Design review of a nanobody against the Docking protein 3 PTB domain

The nanobody covers a surface of strands and loops, with a helix at one edge, on the IRS-type PTB domain of human Docking protein 3. Proline, valine and leucine side chains make much of this surface nonpolar, and several charged residues lie alongside them.

Target sequence: EVGEFPVVVQRTEAATRCQLKGPALLVLGPDAIQLREAKGTQALYSWPYHFLRKFGSDKGVFSFEAGRRCHSGEGLFAFSTPCAPDLCRAVAGAIARQRERLPEL

Starting nanobody: QVQLQESGGGLVQPGGSLRLSCAASGFTSGNTLMSWVRQAPGEGREWVSSILLSNDQKWYADSVKGRFTIARDNVKNTLYLLMDSLKSDDTAVYYCAKIDFSDDGIGFIYWGQGTQVTVSS

The two are predicted to dock like this:
Amino acid sequence: EVGEFPVVVQRTEAATRCQLKGPALLVLGPDAIQLREAKGTQALYSWPYHFLRKFGSDKGVFSFEAGRRCHSGEGLFAFSTPCAPDLCRAVAGAIARQRERLPEL
Amino acid sequence: QVQLQESGGGLVQPGGSLRLSCAASGFTSGNTLMSWVRQAPGEGREWVSSILLSNDQKWYADSVKGRFTIARDNVKNTLYLLMDSLKSDDTAVYYCAKIDFSDDGIGFIYWGQGTQVTVSS
Repeated sequence: EVGEFPVVVQRTEAATRCQLKGPALLVLGPDAIQLREAKGTQALYSWPYHFLRKFGSDKGVFSFEAGRRCHSGEGLFAFSTPCAPDLCRAVAGAIARQRERLPEL
Repeated sequence: QVQLQESGGGLVQPGGSLRLSCAASGFTSGNTLMSWVRQAPGEGREWVSSILLSNDQKWYADSVKGRFTIARDNVKNTLYLLMDSLKSDDTAVYYCAKIDFSDDGIGFIYWGQGTQVTVSS
């Protein structure tokens, strides 16, 4: 259920503000997307799915817009990846599974 | 112009081994991430393993850790995937992918045509 994807961080205003560039590892958890250093296991940022405004893929790039509540601050984050459509699909699946776990009145 | 061509696929029995190769024309070291990605019938693509050519750092999907090894030969400009202890779930078309990137994070992804691996008794 957890997916791990090596990516290359694309330069966006948000990525520059966060000093993010170059190769890294995207990890899809049950509740959030994490970005980890390419070397080691330390998480750099976590974006809860609940706080994403949108996400998608195009031509080998996966991207999402972080909302104001994210620790990264708001903005567009984009990543080059050989599996951009599959990564996008996996994120959609993770969001759907999270919603199924939430209680309803 | 980067061209990638995979080879080494075939039919094997469960528990068997294969070595996949990806020959690259224009293969360069440095700011390059090489990956193996597979696609089983009726499924999306699943990332398998990657190697960062600048420092030889390697990553594996949990489903293949301990069984698969990624390696490269800079002299032959060839990427390898050594697959041991193969299972039926490993049946897929295996693709080689290459990302060249700059400090700006702008990169292009190049794909091979794929090689079929079939694990069945």

The structures and binding effects described here, however plausible, are computed and not measured. Numbering is sequential along each chain and follows no antibody scheme. Each mutant is made from and compared with the reference, the best design so far, which is initially the starting nanobody.

1. D56G removes a CDR2 side chain that has no lasting contact with the target. With this mutation, binding is predicted to stay about flat, and the reference is unchanged. Gly56 makes no lasting contact either, which suggests that the position contributes little to the interface.

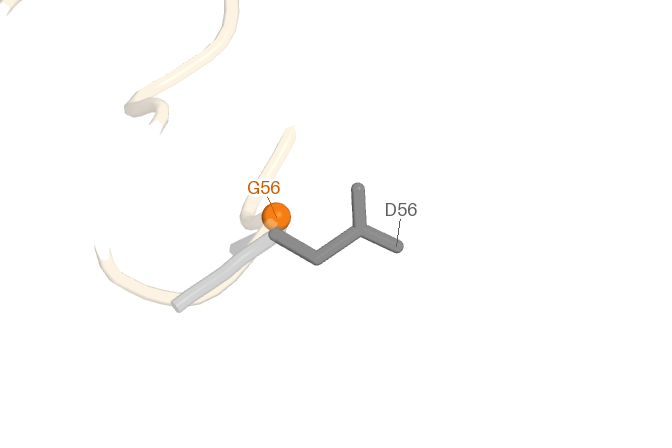
D56G is shown with the old side chain in gray and the new residue in orange; target residues, blue in close-ups, are too distant to be drawn. In every panel, a dashed line is a polar contact in that particular model; only those that persist from model to model count as bonds in the text.

2. I99V+F101T+I109Q changes CDR3, where Ile99 lies against target Ser80, Thr81 and Pro82, Phe101 against target Val8 and Pro23, and Ile109 against target Gly60, Thr81 and Pro82. The predicted call is reduced binding, so the reference stays. Val99 and Thr101 reach only target Val8, and Gln109 trades its packing for a hydrogen bond to the target's Gly60 backbone. Lost nonpolar coverage is the likely cost, though no single mutation can be blamed.

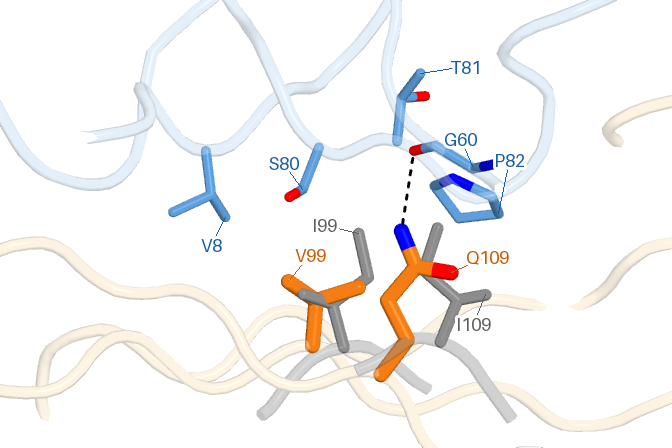
I99V and I109Q are shown with target Val8, Gly60, Ser80, Thr81 and Pro82.

3. F101V alone replaces the CDR3 ring that spans target Val8 and Pro23. It is expected to lower affinity, with some doubt, and is not kept. Val101 holds on to target Val8 but loses Pro23, probably because it is too short to bridge them.

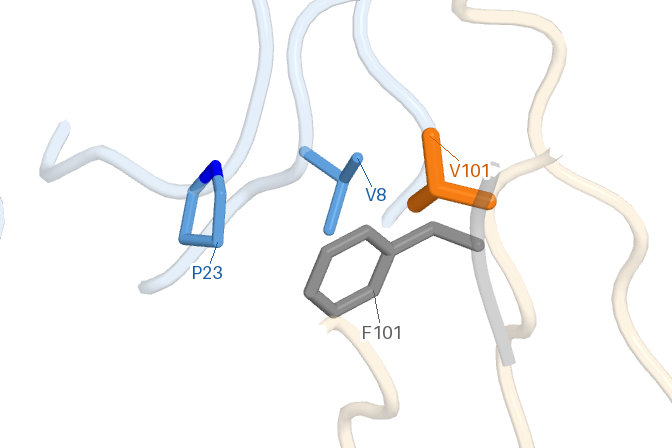
F101V is shown with target Val8 and Pro23.

4. Q57E+I99S+D104E alters CDR2 and CDR3. Gln57 hydrogen-bonds to the target's Ala38 backbone and leans on its Lys39, Ile99 covers target Ser80 to Pro82, and Asp104 pairs backbone to backbone with target Arg11. When these are applied together, predicted binding falls sharply, and the reference stays. The model cannot place this mutant reliably, so there are no new contacts to explain the loss.

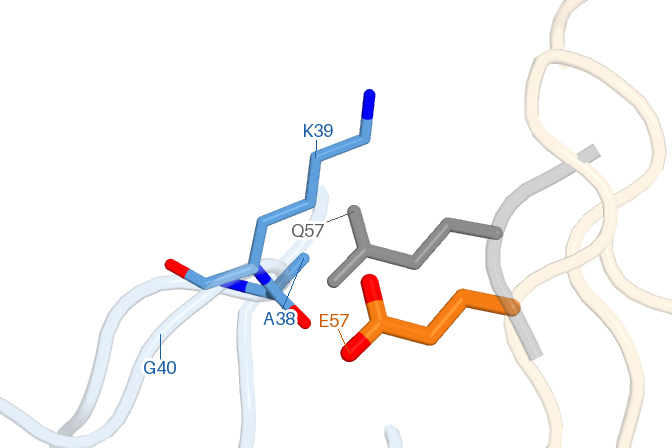
Q57E is shown with target Ala38, Lys39 and Gly40.

5. D103S+G107V changes CDR3 at Asp103, which grazes target Lys21, and at Gly107, which has no stable contact. The prediction is weaker binding, and neither mutation is kept. Ser103 gains a hydrogen bond to target Arg11 involving the backbone, and Val107 meets target Ser80, displacing binder Ile99 as its partner. These contacts do not clearly explain the decline; the loop may need glycine's flexibility.

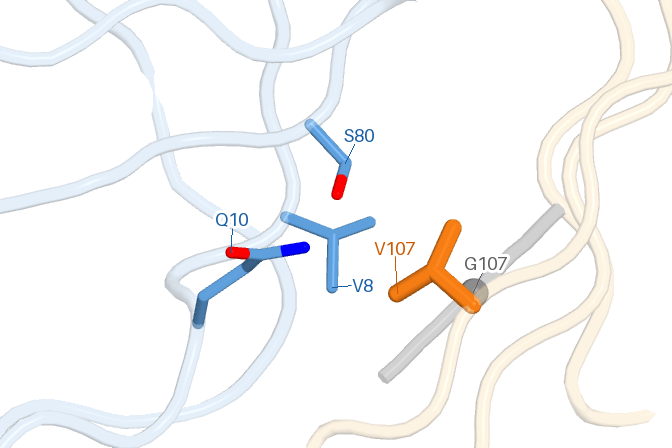
G107V is shown with target Val8, Gln10 and Ser80.

6. L33W enlarges a CDR1 residue that rests on target Pro6. It is expected to raise affinity, and the mutant becomes the reference. Trp33 touches both Pro6 and Pro23 of the target, while binder Trp47 picks up target Leu25. Aromatic rings stack well against proline, so the broad indole probably covers this patch more fully than leucine can.

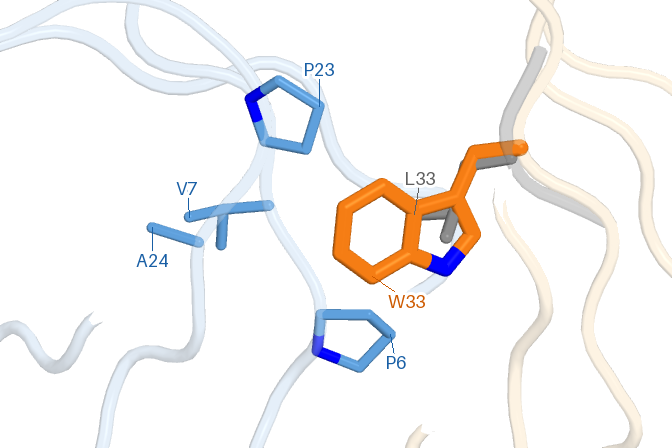
L33W is shown with target Pro6, Val7, Pro23 and Ala24.

7. Q57R replaces the CDR2 glutamine, which now sits against target Ala38. With arginine there, modelled binding stays about level, and the reference keeps glutamine. The pose shifts, and Arg57 hydrogen-bonds to the backbone of target Ala38, Lys39 and Gly40. The binder's framework meanwhile loses contact with target Glu4, Leu25 and Cys83 at Val37 and Trp47, which may cancel the gain.

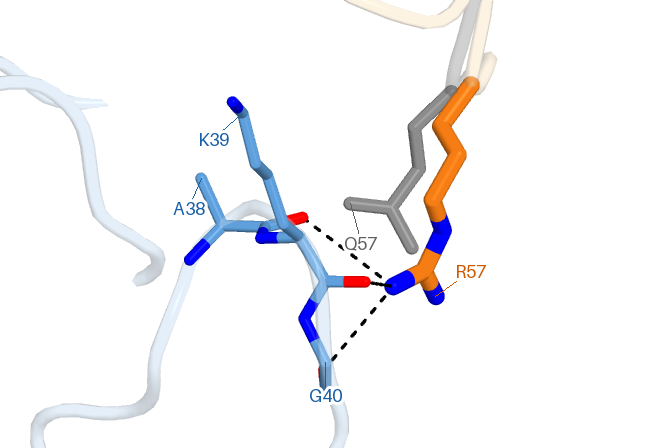
Q57R is shown with target Ala38, Lys39 and Gly40, with the old binder laid onto the new pose.

8. L52F+I99T changes CDR2 Leu52, which contacts target Pro23, and CDR3 Ile99, which now only brushes target Val8, Ser80 and Thr81. The predicted call is enhanced binding, and both mutations join the reference. In a shifted pose, Phe52 spans target Pro23, Ala38 and Lys39, and Thr99 settles against target Val8 and Ser80. Binder Trp33 leaves target Pro23 for Leu25 and Ala38 and hydrogen-bonds to the target's Val7 backbone. A closer overall fit seems likely, but the two mutations cannot be credited separately.

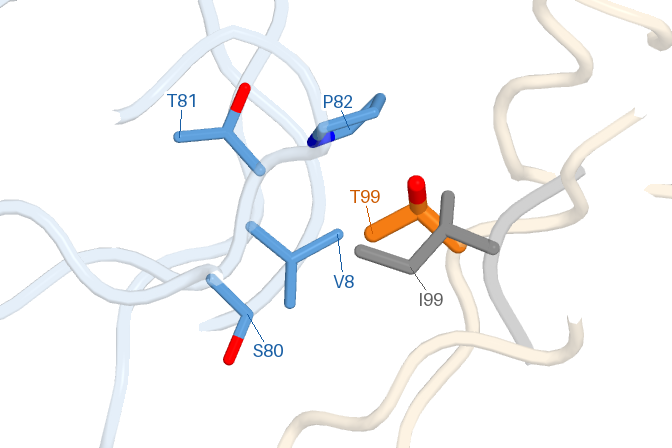
I99T is shown with target Val8, Ser80, Thr81 and Pro82.

9. G107V, now alone, replaces a CDR3 glycine whose backbone hydrogen-bonds to target Gln10 and Ser80 in this reference. It is expected to lower affinity greatly and is dropped. Val107 presses against target Val8 and Ser80, but the hydrogen bonds are gone, and binder Thr99 loses target Ser80. The branched side chain probably prevents the close approach or backbone shape that glycine allows.

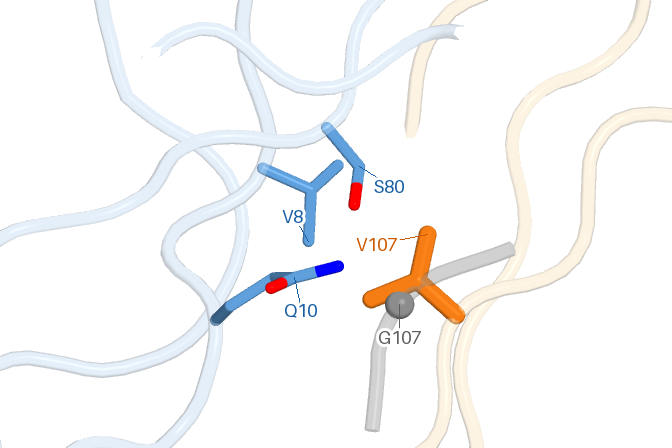
G107V is shown beside target Val8, Gln10 and Ser80.

10. W33Y+S54D changes CDR1 and CDR2. Trp33 covers target Pro6, Leu25 and Ala38 and bonds to the Val7 backbone, while binder Ser54 hydrogen-bonds to target Lys39. With both mutations, computed binding drops steeply, and the reference stands. Tyr33 lies along target Pro6, Val7 and Val8, bonding to the backbone of both valines but giving up Leu25 and Ala38. Asp54 finds no stable partner, and binder Phe52 loses target Ala38 and Lys39. A looser hold on that target loop may be the cause, although neither mutation is isolated.

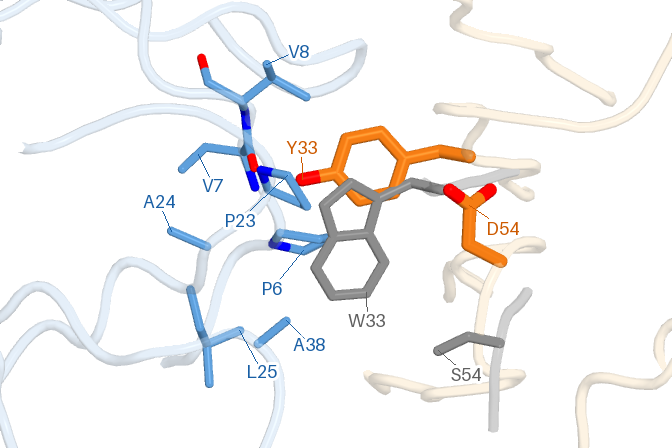
W33Y and S54D are shown with target Pro6, Val7, Val8, Leu25 and Ala38.

11. N55M+I106Q+F108T changes residues with only glancing contacts: CDR2 Asn55 with target Lys39, CDR3 Ile106 with target Gln10 and Arg11, and CDR3 Phe108 with target Ser80. The prediction is much weaker binding, and none is kept. Met55 lies against target Ala38 and Lys39, Gln106 remains marginal, and Thr108 has no lasting contact. Binder Trp33 loses target Leu25 and Ala38, and binder Trp47 loses target Pro6. Methionine may crowd Trp33, or the nonpolar CDR3 residues may be needed to support their loop.

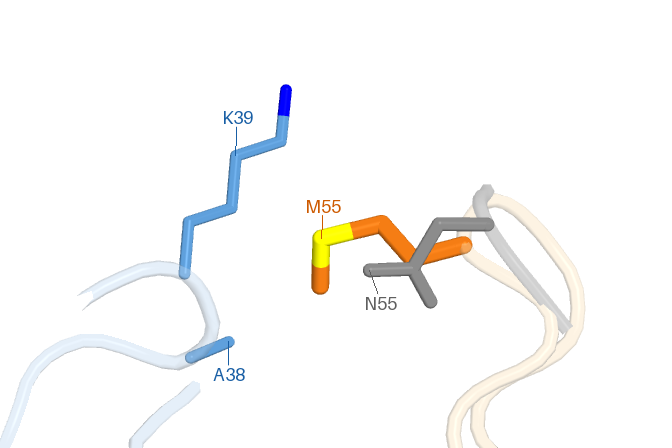
N55M is shown with target Ala38 and Lys39.

12. L53V+S54D+Q57R lies wholly in CDR2, where Leu53 has no stable contact, Ser54 bonds to target Lys39, and Gln57 skims target Ala38. It is expected to raise affinity slightly and becomes the reference. Val53 stays out of the interface, Asp54 forms a salt bridge with target Lys39, and Arg57 hydrogen-bonds to the backbone of target Ala38 and Gly40. These polar contacts plausibly supply the small gain, but context seems to matter: Q57R alone is neutral in mutant 7, and Asp54 forms no bridge in mutant 10.

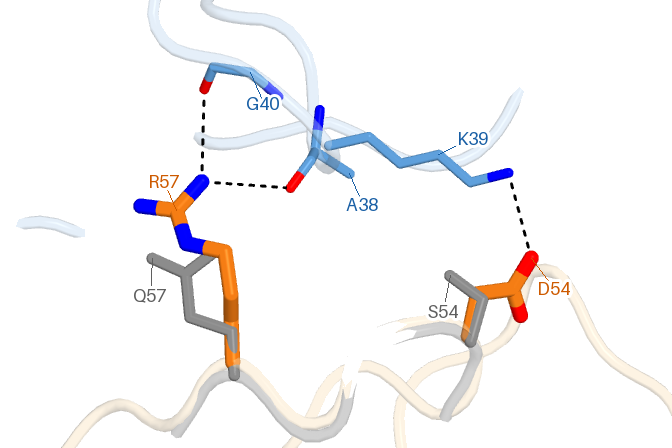
Q57R and S54D are shown with target Ala38, Lys39 and Gly40.

13. F101M+G107S changes CDR3, where Phe101 covers target Val8, Gly22 and Pro23, and the Gly107 backbone bonds to target Gln10 and Ser80. With this pair, binding is predicted to go down, and the reference stays. Met101 keeps target Val8 and Gly22 but misses Pro23, as valine and threonine do at this position. Ser107 touches target Val8 and bonds to Ser80, but not to Gln10. Either loss could account for the decline.

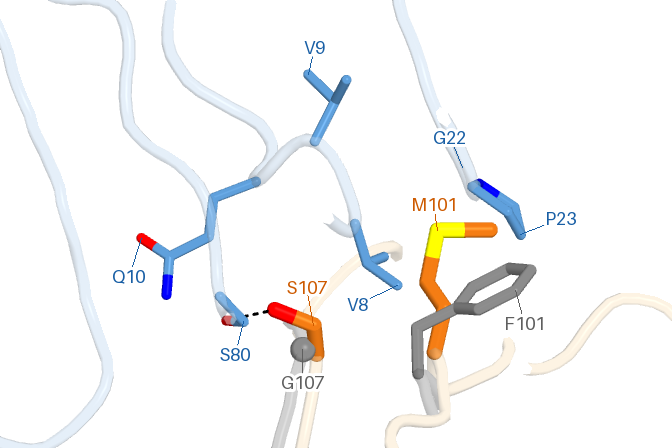
F101M and G107S are shown with target Val8, Gln10, Gly22, Pro23 and Ser80.

14. W33L+F52D+I106N alters every CDR. Trp33 engages target Pro6, Val7, Leu25 and Ala38, Phe52 covers target Pro23, Ala38 and Lys39, and Ile106 just reaches target Gln10. The combination is expected to lower affinity greatly and is not kept. No dependable pose emerges, so new contacts cannot be read. The starting nanobody tolerates Leu33, so the trouble may lie in losing both rings while placing a charge on a largely nonpolar patch.

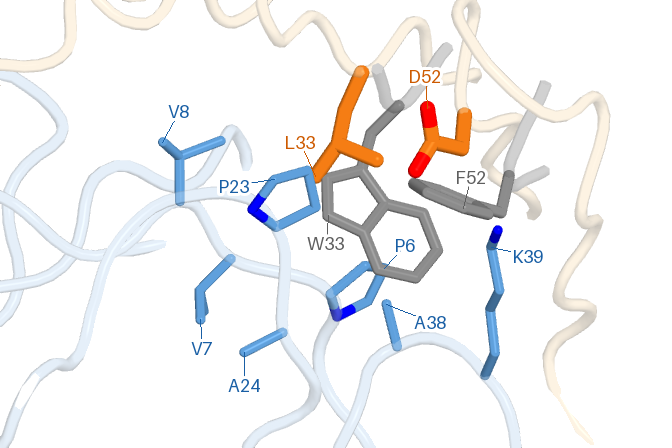
W33L and F52D are shown with target Pro6, Val7, Pro23, Ala38 and Lys39.

The best design is mutant 12, which carries L33W+L52F+L53V+S54D+Q57R+I99T. It is predicted to bind far better than the starting nanobody, and its interface is modelled with confidence.

Final sequence: QVQLQESGGGLVQPGGSLRLSCAASGFTSGNTWMSWVRQAPGEGREWVSSIFVDNDRKWYADSVKGRFTIARDNVKNTLYLLMDSLKSDDTAVYYCAKTDFSDDGIGFIYWGQGTQVTVSS

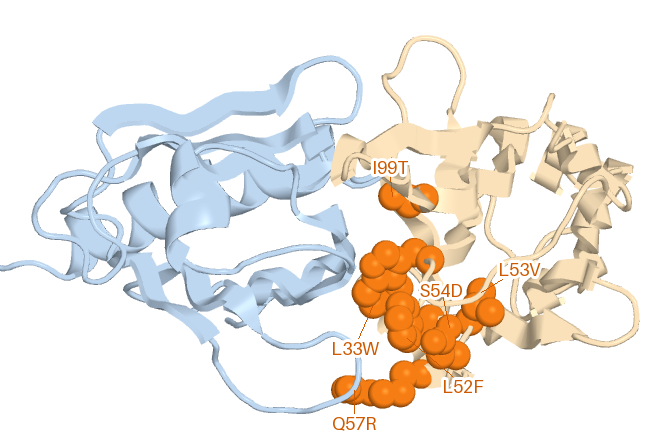
The whole final complex is shown with the target in pale blue, the binder in pale orange, and the side chains that differ from the start as orange spheres.

On this target, the predictions favor aromatic side chains over the nonpolar patch. Binder Trp33 covers target Pro6, Leu25 and Ala38 and bonds to the Val7 backbone, Phe52 links target Pro23 to Ala38 and Lys39, and Phe101 bridges target Val8 and Pro23. Trp33 has the clearest support, from a single mutation. Around target Pro82, the modelled interface relies on nonpolar binder residues Val37, Ile109 and Trp111, with the compact Thr99 nearby against target Val8 and Ser80. Binder position 107 is best left as glycine, whose backbone reaches target Gln10 and Ser80. At the target's Ala38 to Gly40 loop, binder Asp54 and Arg57 accompany a small predicted gain.

The predictions argue against adding a side chain at binder position 107, shrinking the rings at 33, 52 or 101, and making several nonpolar CDR residues polar at once. They also give no advantage to extra hydrogen bonds that come at the expense of existing packing.